# Side-chain requirements of a nanobody interface with a NikR domain

The target is the transcription factor NikR nickel binding C-terminal domain-containing protein from a Planctomycetota bacterium.

Target sequence: MRDSLVDEQWQDSESEVVGVVTVVYDHEQRELSHKLTHIQHHFSQAMVSTLHVHLDEHNCLETVVLKGRSGEIKRVAEQLISAKGVKHGKLVATTTGGSLA

Starting nanobody (VHH), numbered sequentially along the chain: QVQLVESGGGLVQAGGSLRLSCAASGSLDNIIAIGWYRQAPGKQREVVATSILGIMLFYADSVKGRFTISRDNDKNTVDLQMNNLKPEDTADYYCRAVQLLPGGEQEDYWGQGTQVTVSS

Backbone model:
């Protein structure tokens, strides 16, 4: 019963998927913060949560959980990863019937 | 509630290799980042390599291509394989874990450190 409900929800999530964008960046570069604010204003239903971790004096970690169509998530992820000051970034997106590594 | 114990440090000649190991124990749920930091005398502590959410690895530019971080979830260890060591890699090396608590707060845990000395 529990497994049946989870499987049905997973199979019916084709219209929306969840993506996790993780970036490491220099927080003294303000472009990433500006892009996050812009996304919050224009795509607020797509941005589920954010997580910020201070790594050291020059490196911050930002993780952004996005919900929406995979094309929109990929576009947002590209905007974040390409921002000035981003040193490394990765998008992991999940779709019905499969997962991206 | 997370304990971190480092091992594997020591004296090595330039060009040599060492493997550091960080054993994690305690309440290990929701570790969002775990990895290695170092602090040389007179310098600030800096990230060397860290595993993030199990989905991304980050390396400092100074160690890229020479160091490899790896995680063994069965043993709850995070290892740092250090190859082609240079005198500037001489530092105290620390394991750090960042845990996300139920209220959304973050908790930092640090090991006691292990000394790496690279002689020329």
């Amino acid at each position: 019963m529990r497994d049946s409900l989870v499987d049905e929800q997973w199979q019916d999530s084709e219209s929306e998927v969840v993506g996790v964008v993780t970036v490491v960046y220099d927080h003294e570069q303000r472009e990433l913060s500006h892009k996050l604010t812009h996304i919050q204003h224009h795509f607020s239903q797509a941005m589920v949560s954010t997580l910020h971790v201070h790594l050291d004096e020059h490196n911050c970690l930002e993780t952004v959980v996005l919900k929406g169509r995979s094309g929109e998530i990929k576009r947002v992820a590209e905007q974040l990863i390409s921002a000035k000051g981003v040193k490394h970034g990765k998008l992991v997106a999940t779709t019905t019937g499969g997962s991206l590594a | 509630q997370v304990q971190l114990v480092e091992s594997g440090g020591g004296l090595v000649q330039a060009g040599g290799s060492l493997r550091l190991s960080c054993a994690a124990s305690g309440s290990l749920d929701n570790i969002i980042a775990i990895g290695w930091y170092r602090q040389a005398p007179g310098k600030q502590r800096e990230v060397v390599a860290t595993s993030i959410l199990g989905i991304m690895l980050f390396y400092a530019d100074s160690v890229k291509g020479r160091f490899t971080i790896s995680r063994d979830n069965d043993k709850n260890t995070v290892d740092l394989q250090m190859n082609n060591l240079k005198p500037e890699d001489t530092a105290d090396y620390y394991c750090r874990a960042v845990q996300l608590l139920p209220g959304g707060e973050q908790e930092d845990y640090w090991g006691q450190g292990t000394q790496v000395t690279v002689s020329s």

All structures and outcomes described here are computed predictions, and none has been confirmed by experiment.

## CDR2 and the target strands

The G54R variant's predicted affinity for the target stays about level with that of the starting nanobody, which serves as the parent sequence. Position 54 lies in CDR2, and neither glycine nor arginine makes a lasting contact with the target there. The long, charged side chain probably finds room away from the interface, and the swap is not retained.

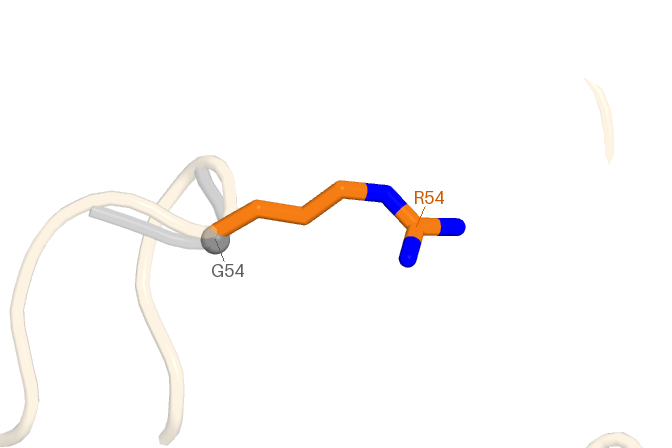
The G54R swap, with the old residue in gray and the new one in orange; target residues, blue in the close-ups, are here too distant to be drawn. Dashes in these pictures mark polar contacts in a single prediction; the text goes by what most predictions agree on, which may be fewer bonds.

For the binder carrying M56H, predicted association is strongly disfavored relative to the parent sequence. This CDR2 methionine rests against target T22, H88, G89 and K90, whereas the histidine variant cannot be placed reliably on the target. A rigid ring may fit poorly where a flexible chain can adapt, although there are no new contacts from which to judge.

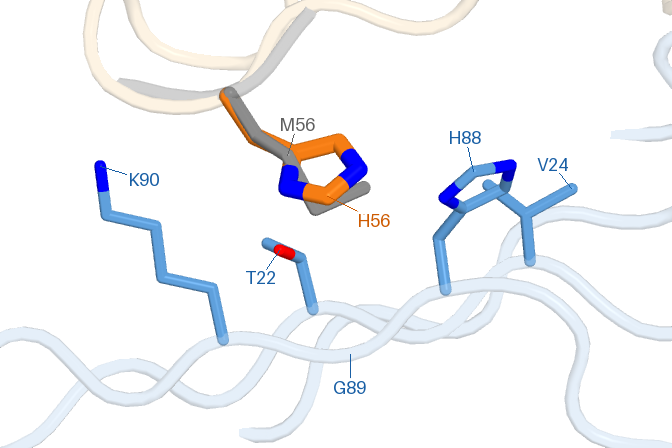
The M56H swap beside target T22, V24, H88, G89 and K90.

Variant L53R has a far lower computed affinity than the parent sequence. Binder L53, also in CDR2, lies against target T63, and with arginine in its place no dependable bound arrangement emerges. Leucine can cover the nonpolar part of a threonine at little cost, while arginine would plausibly bring too much length and an unpaired charge to the same spot.

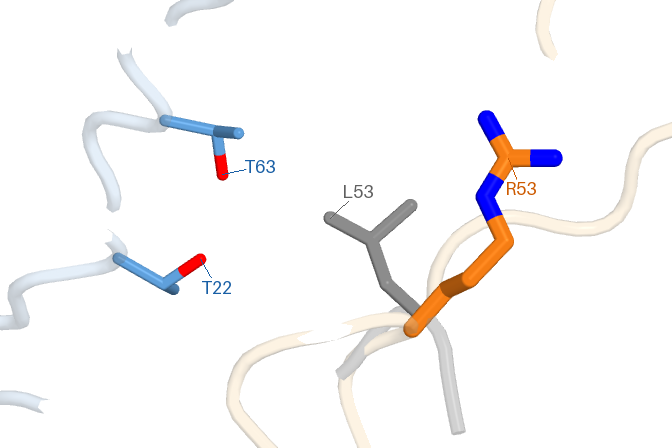
The L53R variant laid onto the parent's pose, with target T22 and T63.

M56W is estimated to diminish binding severely. The methionine's contacts with target T22 and the H88 to K90 stretch give way to a complex of uncertain geometry. Tryptophan is largely hydrophobic, so nonpolar character alone appears insufficient here. Together with the histidine result, this suggests that the site has little room for a ring, and the parent sequence is unchanged.

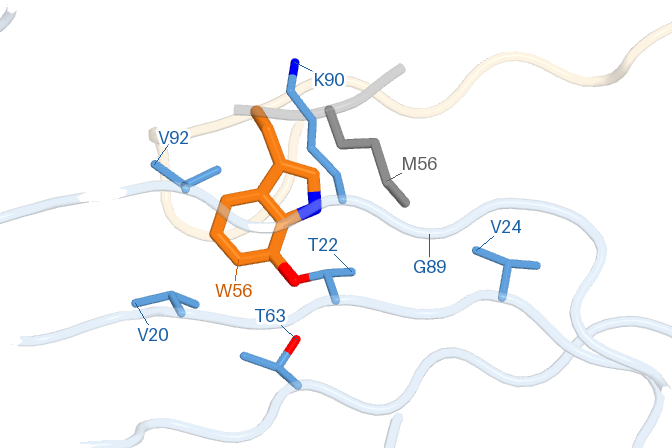
The M56W swap among target residues including V20, T22, V24, K90 and V92.

## CDR1 and the end of CDR2

With I32V, predicted affinity for the target is essentially maintained. This CDR1 position touches target L51 whether it holds isoleucine or valine. Both side chains are nonpolar and branch close to the backbone, and the extra carbon of isoleucine seems to matter little. With no clear gain from the swap, isoleucine stays.

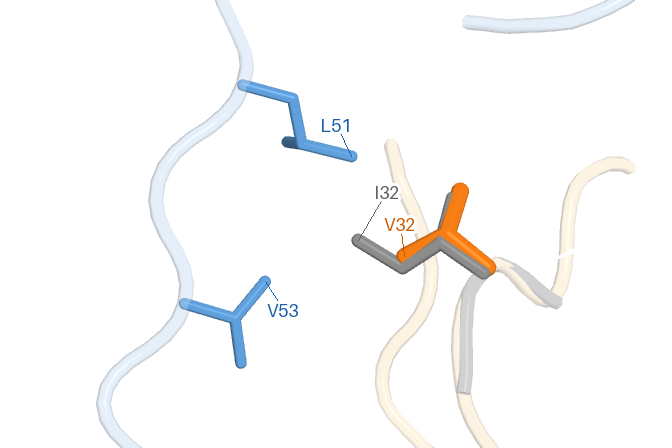
The I32V swap next to target L51 and V53.

For the binder carrying I32Q, modelled association is less favorable than for the parent sequence. Glutamine still reaches target L51, so the decline does not reflect a missing contact. The likelier cause is chemical: an amide gives up favorable interactions with water when it lies against a leucine, a cost that neither isoleucine nor valine pays.

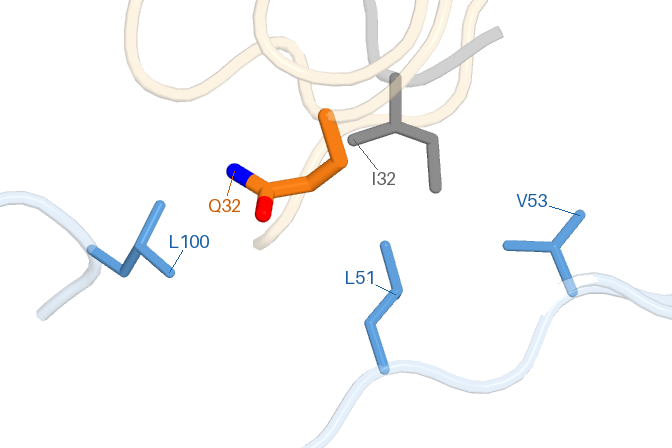
The I32Q swap with nearby target residues, including L51 and V53.

Variant L57P shows lower predicted affinity than the parent sequence. The backbone of this CDR2 residue forms a hydrogen bond to target H88 both before and after the swap, and binder V47 gains a packing contact with target D56. These contacts do not explain the loss. Proline's ring restricts backbone geometry and may strain this end of the loop.

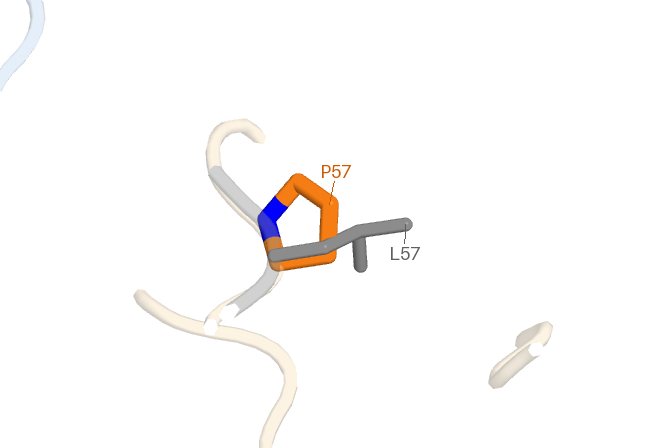
The L57P swap, with no target residue near enough to be drawn.

A33V is estimated to boost binding. The CDR1 alanine has no consistent contact with the target, whereas valine reaches target V53. Its two additional methyl groups probably fill a small gap over this hydrophobic strand residue, extending the nonpolar contact that neighboring binder I32 makes with target L51. The swap is carried forward into the parent sequence.

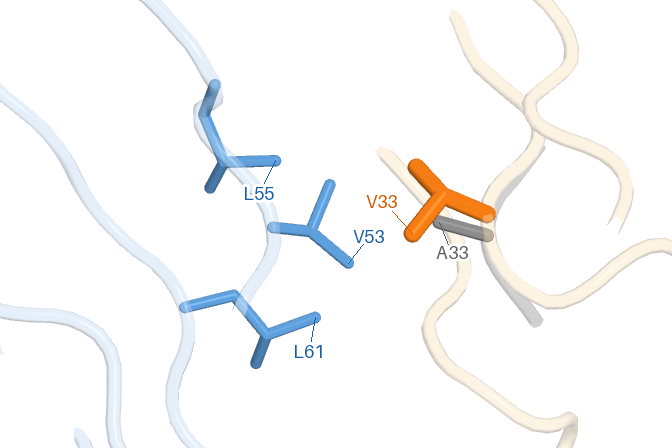
The A33V swap facing target V53, L55 and L61.

## CDR3 and the surface around target H88

The G104R variant's expected affinity remains close to that of the parent sequence, which now includes V33. Glycine at this CDR3 position makes no persistent contact, while arginine donates a hydrogen bond to the backbone of target T50. The cost of ordering a long, well-hydrated side chain may cancel the value of that bond, and the swap is not adopted.

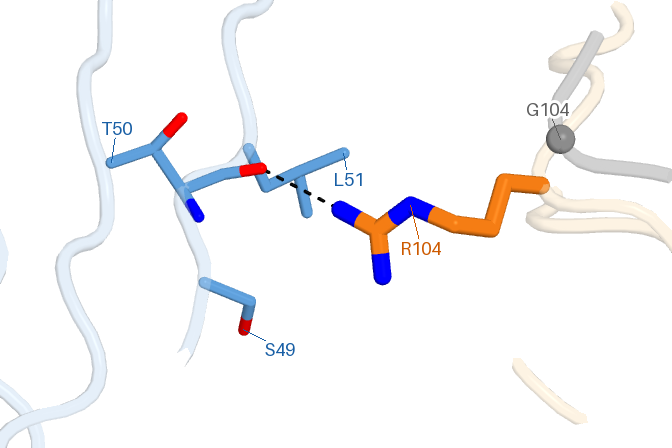
The G104R swap alongside target S49, T50 and L51.

For the binder carrying L57S, predicted association is on par with the parent sequence. The backbone hydrogen bond to target H88 fades to a glancing contact, and binder V47 again settles against target D56. The leucine side chain thus seems dispensable, which supports reading the proline result as a matter of backbone constraint. Leucine remains in place.

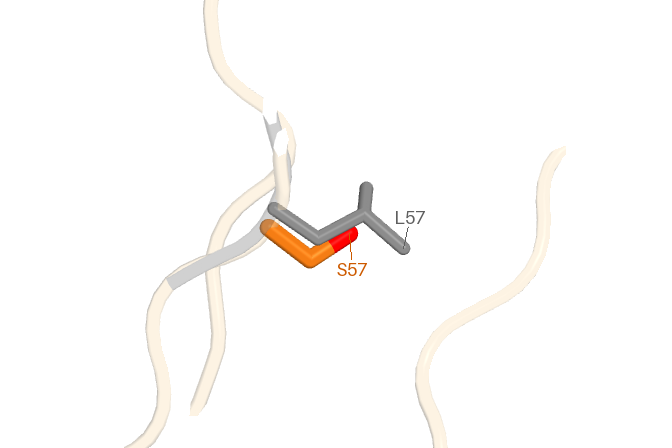
The L57S swap, with no target residue within drawing range.

Variant M56D has a far higher computed affinity than the parent sequence. Where methionine only rests against the target, aspartate forms hydrogen bonds to target T22 and H88 while staying in close contact with H88 and K90. Further packing appears elsewhere: binder I32 meets target V53, binder I52 meets target T22, and binder I55 meets target V20.

A short side chain ending in a carboxylate suits a site lined by a hydroxyl group, an imidazole and a positively charged lysine. Its small size may also let the surrounding loops sit closer, which would fit the poor predictions for the bulkier histidine and tryptophan. M56D joins A33V in the parent sequence.

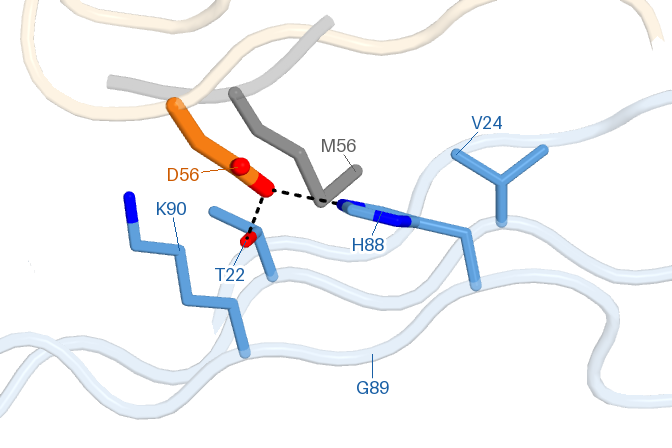
The M56D swap beside target T22, V24, H88, G89 and K90.

## The sheet face and the strand around target H52

F58L is estimated to weaken binding relative to the updated parent sequence. Phenylalanine at this CDR2 position contacts target V24 and H88, and leucine keeps both partners, so the identity of the contacts does not account for the difference. A broad, flat ring may simply cover the valine and histidine better than a smaller, branched side chain does.

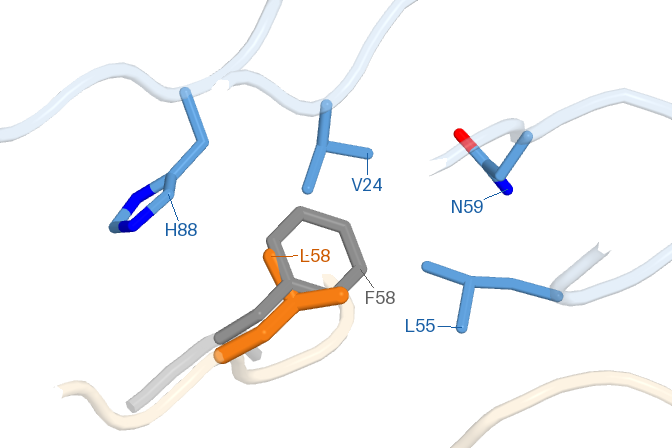
The F58L swap near target V24, L55, N59 and H88.

With Q106M, predicted affinity for the target decreases. The CDR3 glutamine forms a hydrogen bond to the backbone of target H52, which methionine exchanges for nonpolar contact with target L51 and V53. Binder I32 meanwhile loses its contacts with those same two residues. Methionine therefore appears to give up a specific polar bond only to compete for a surface that CDR1 already covers.

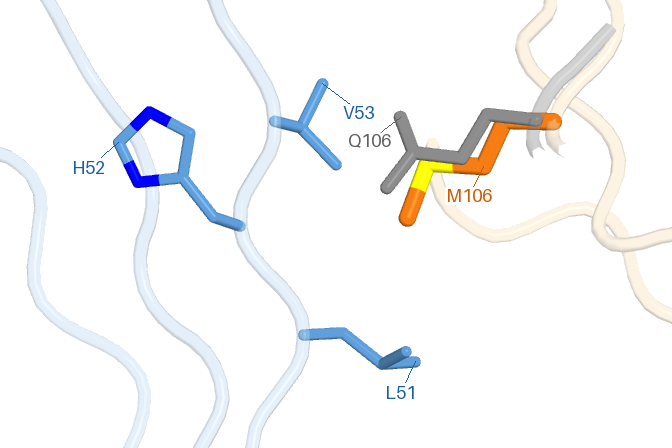
The Q106M swap against target L51, H52 and V53.

For the binder carrying D56E, modelled association is much less favorable than for the parent sequence. Glutamate preserves the charge, the hydrogen bonds to target T22 and H88, and the packing against H88 and K90. The losses fall on its neighbor, binder I55, which parts from target V20 and loses its backbone hydrogen bond to target K90. Accommodating one more methylene group probably displaces the loop, implying that length matters here as well as charge.

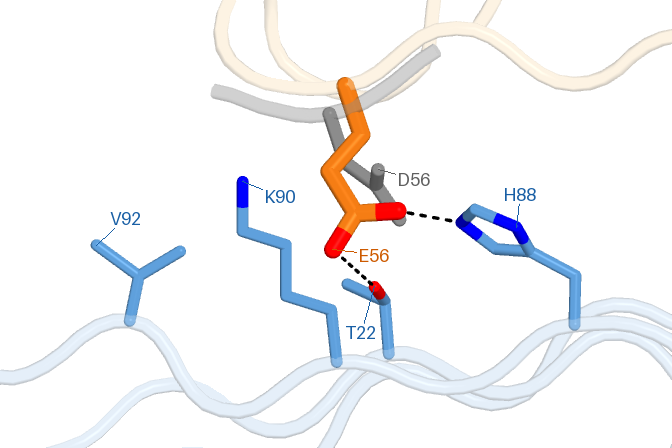
The binder's D56E swap with target T22, H88, K90 and V92.

Variant F58Y is similar to the parent sequence in predicted affinity. Tyrosine lies against target V24 and H88 just as phenylalanine does, and its hydroxyl adds no steady hydrogen bond to the target. Set beside the leucine result, this points to the aromatic ring as the useful feature. Phenylalanine is kept.

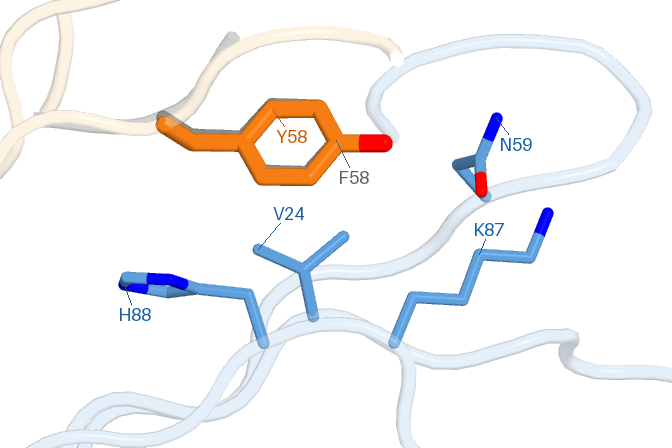
The F58Y swap near target V24, N59, K87 and H88.

I52S is estimated to reduce binding sharply. In the parent sequence this CDR2 isoleucine spans target T22 and L61, but the serine variant has no well-defined position on the target. Serine is both smaller and more polar, so the swap presumably removes hydrophobic support from the face of the sheet.

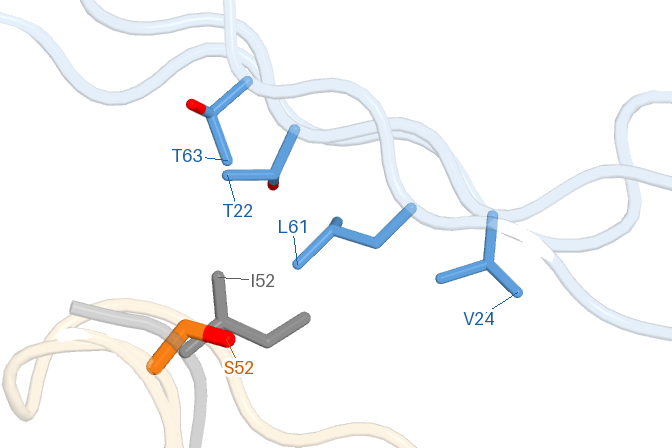
The I52S variant laid onto the parent's pose, with target T22, V24, L61 and T63.

The Q106R variant's predicted affinity falls steeply. Its bound geometry is too uncertain to show whether anything replaces glutamine's hydrogen bond to the backbone of target H52. Arginine is longer and charged, and its side chain can only donate hydrogen bonds. Since methionine also fares worse, the position seems to favor the particular reach and polarity of glutamine.

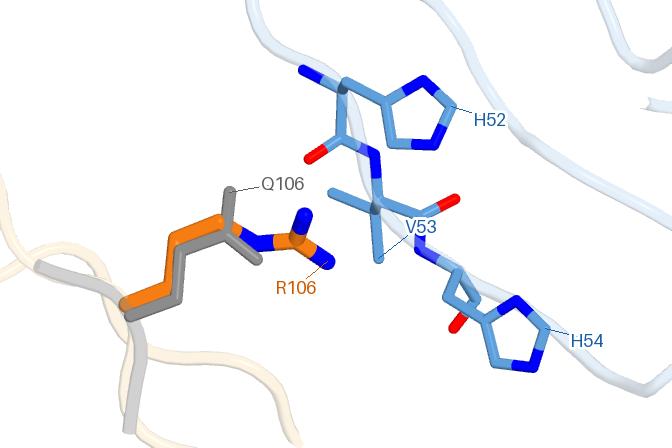
The Q106R variant superimposed on the parent's pose, with target H52, V53 and H54.

For the binder carrying I52K, computed association is heavily disfavored relative to the parent sequence. Isoleucine's contacts with target T22 and L61 again give way to a complex that cannot be modelled with any certainty. Lysine offers ample length but is unbranched and ends in a charge. As with serine, the inference is that this site calls for compact, nonpolar bulk.

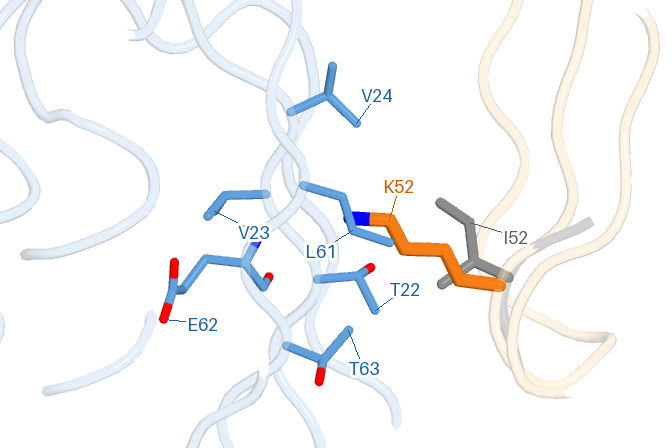
The I52K variant superimposed on the parent's pose, with target residues including T22, V24, L61 and T63.

## The interface as a whole

The best design overall carries A33V and M56D. It is predicted to bind far better than the starting nanobody, and its interface is modelled with confidence.

Final sequence: QVQLVESGGGLVQAGGSLRLSCAASGSLDNIIVIGWYRQAPGKQREVVATSILGIDLFYADSVKGRFTISRDNDKNTVDLQMNNLKPEDTADYYCRAVQLLPGGEQEDYWGQGTQVTVSS

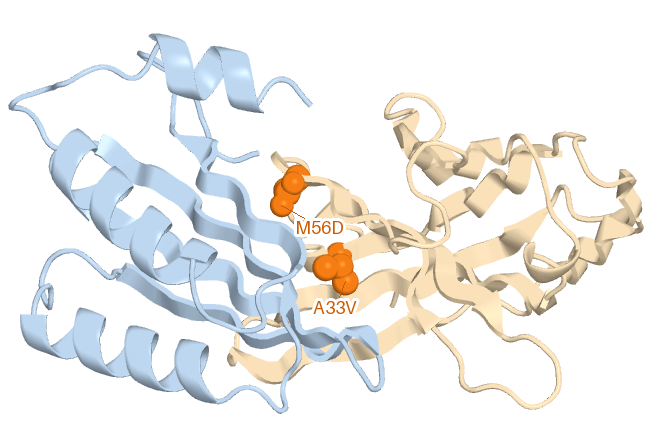
The whole final complex, with the target in pale blue, the binder in pale orange and the side chains introduced by A33V and M56D as orange spheres.

The predictions favor a binder that fits CDR2 closely against the target's strands. Aspartate is the preferred residue among those tried at binder position 56, where it bonds to target T22 and H88. Around it, nonpolar side chains suit binder position 52, over target T22 and L61, and position 53, over target T63. Position 58 favors an aromatic ring, either phenylalanine or tyrosine, against target V24 and H88.

Along the target strand containing L51 and V53, the predictions favor isoleucine or valine at binder position 32 and valine over alanine at 33, although the contact of binder V33 with target V53 is not a steady feature of the final complex. Glutamine is preferred at binder position 106, where it bonds to the backbone of target H52. Binder Y37, Q44, V47 and R96 add hydrogen bonds along target H54 to E57, binder I55 engages target V20, K90 and V92, and binder L100 touches target L51, but no swap tests these positions.

Little is predicted to come from arginine at binder positions 54 or 104, or from serine at 57. The predictions argue against polar or charged replacements at 32, 52 and 53, proline at 57, leucine at 58, and methionine or arginine at 106. At binder position 56 they favor avoiding rings and keeping the acidic side chain short, since even the step from aspartate to glutamate carries a large predicted cost.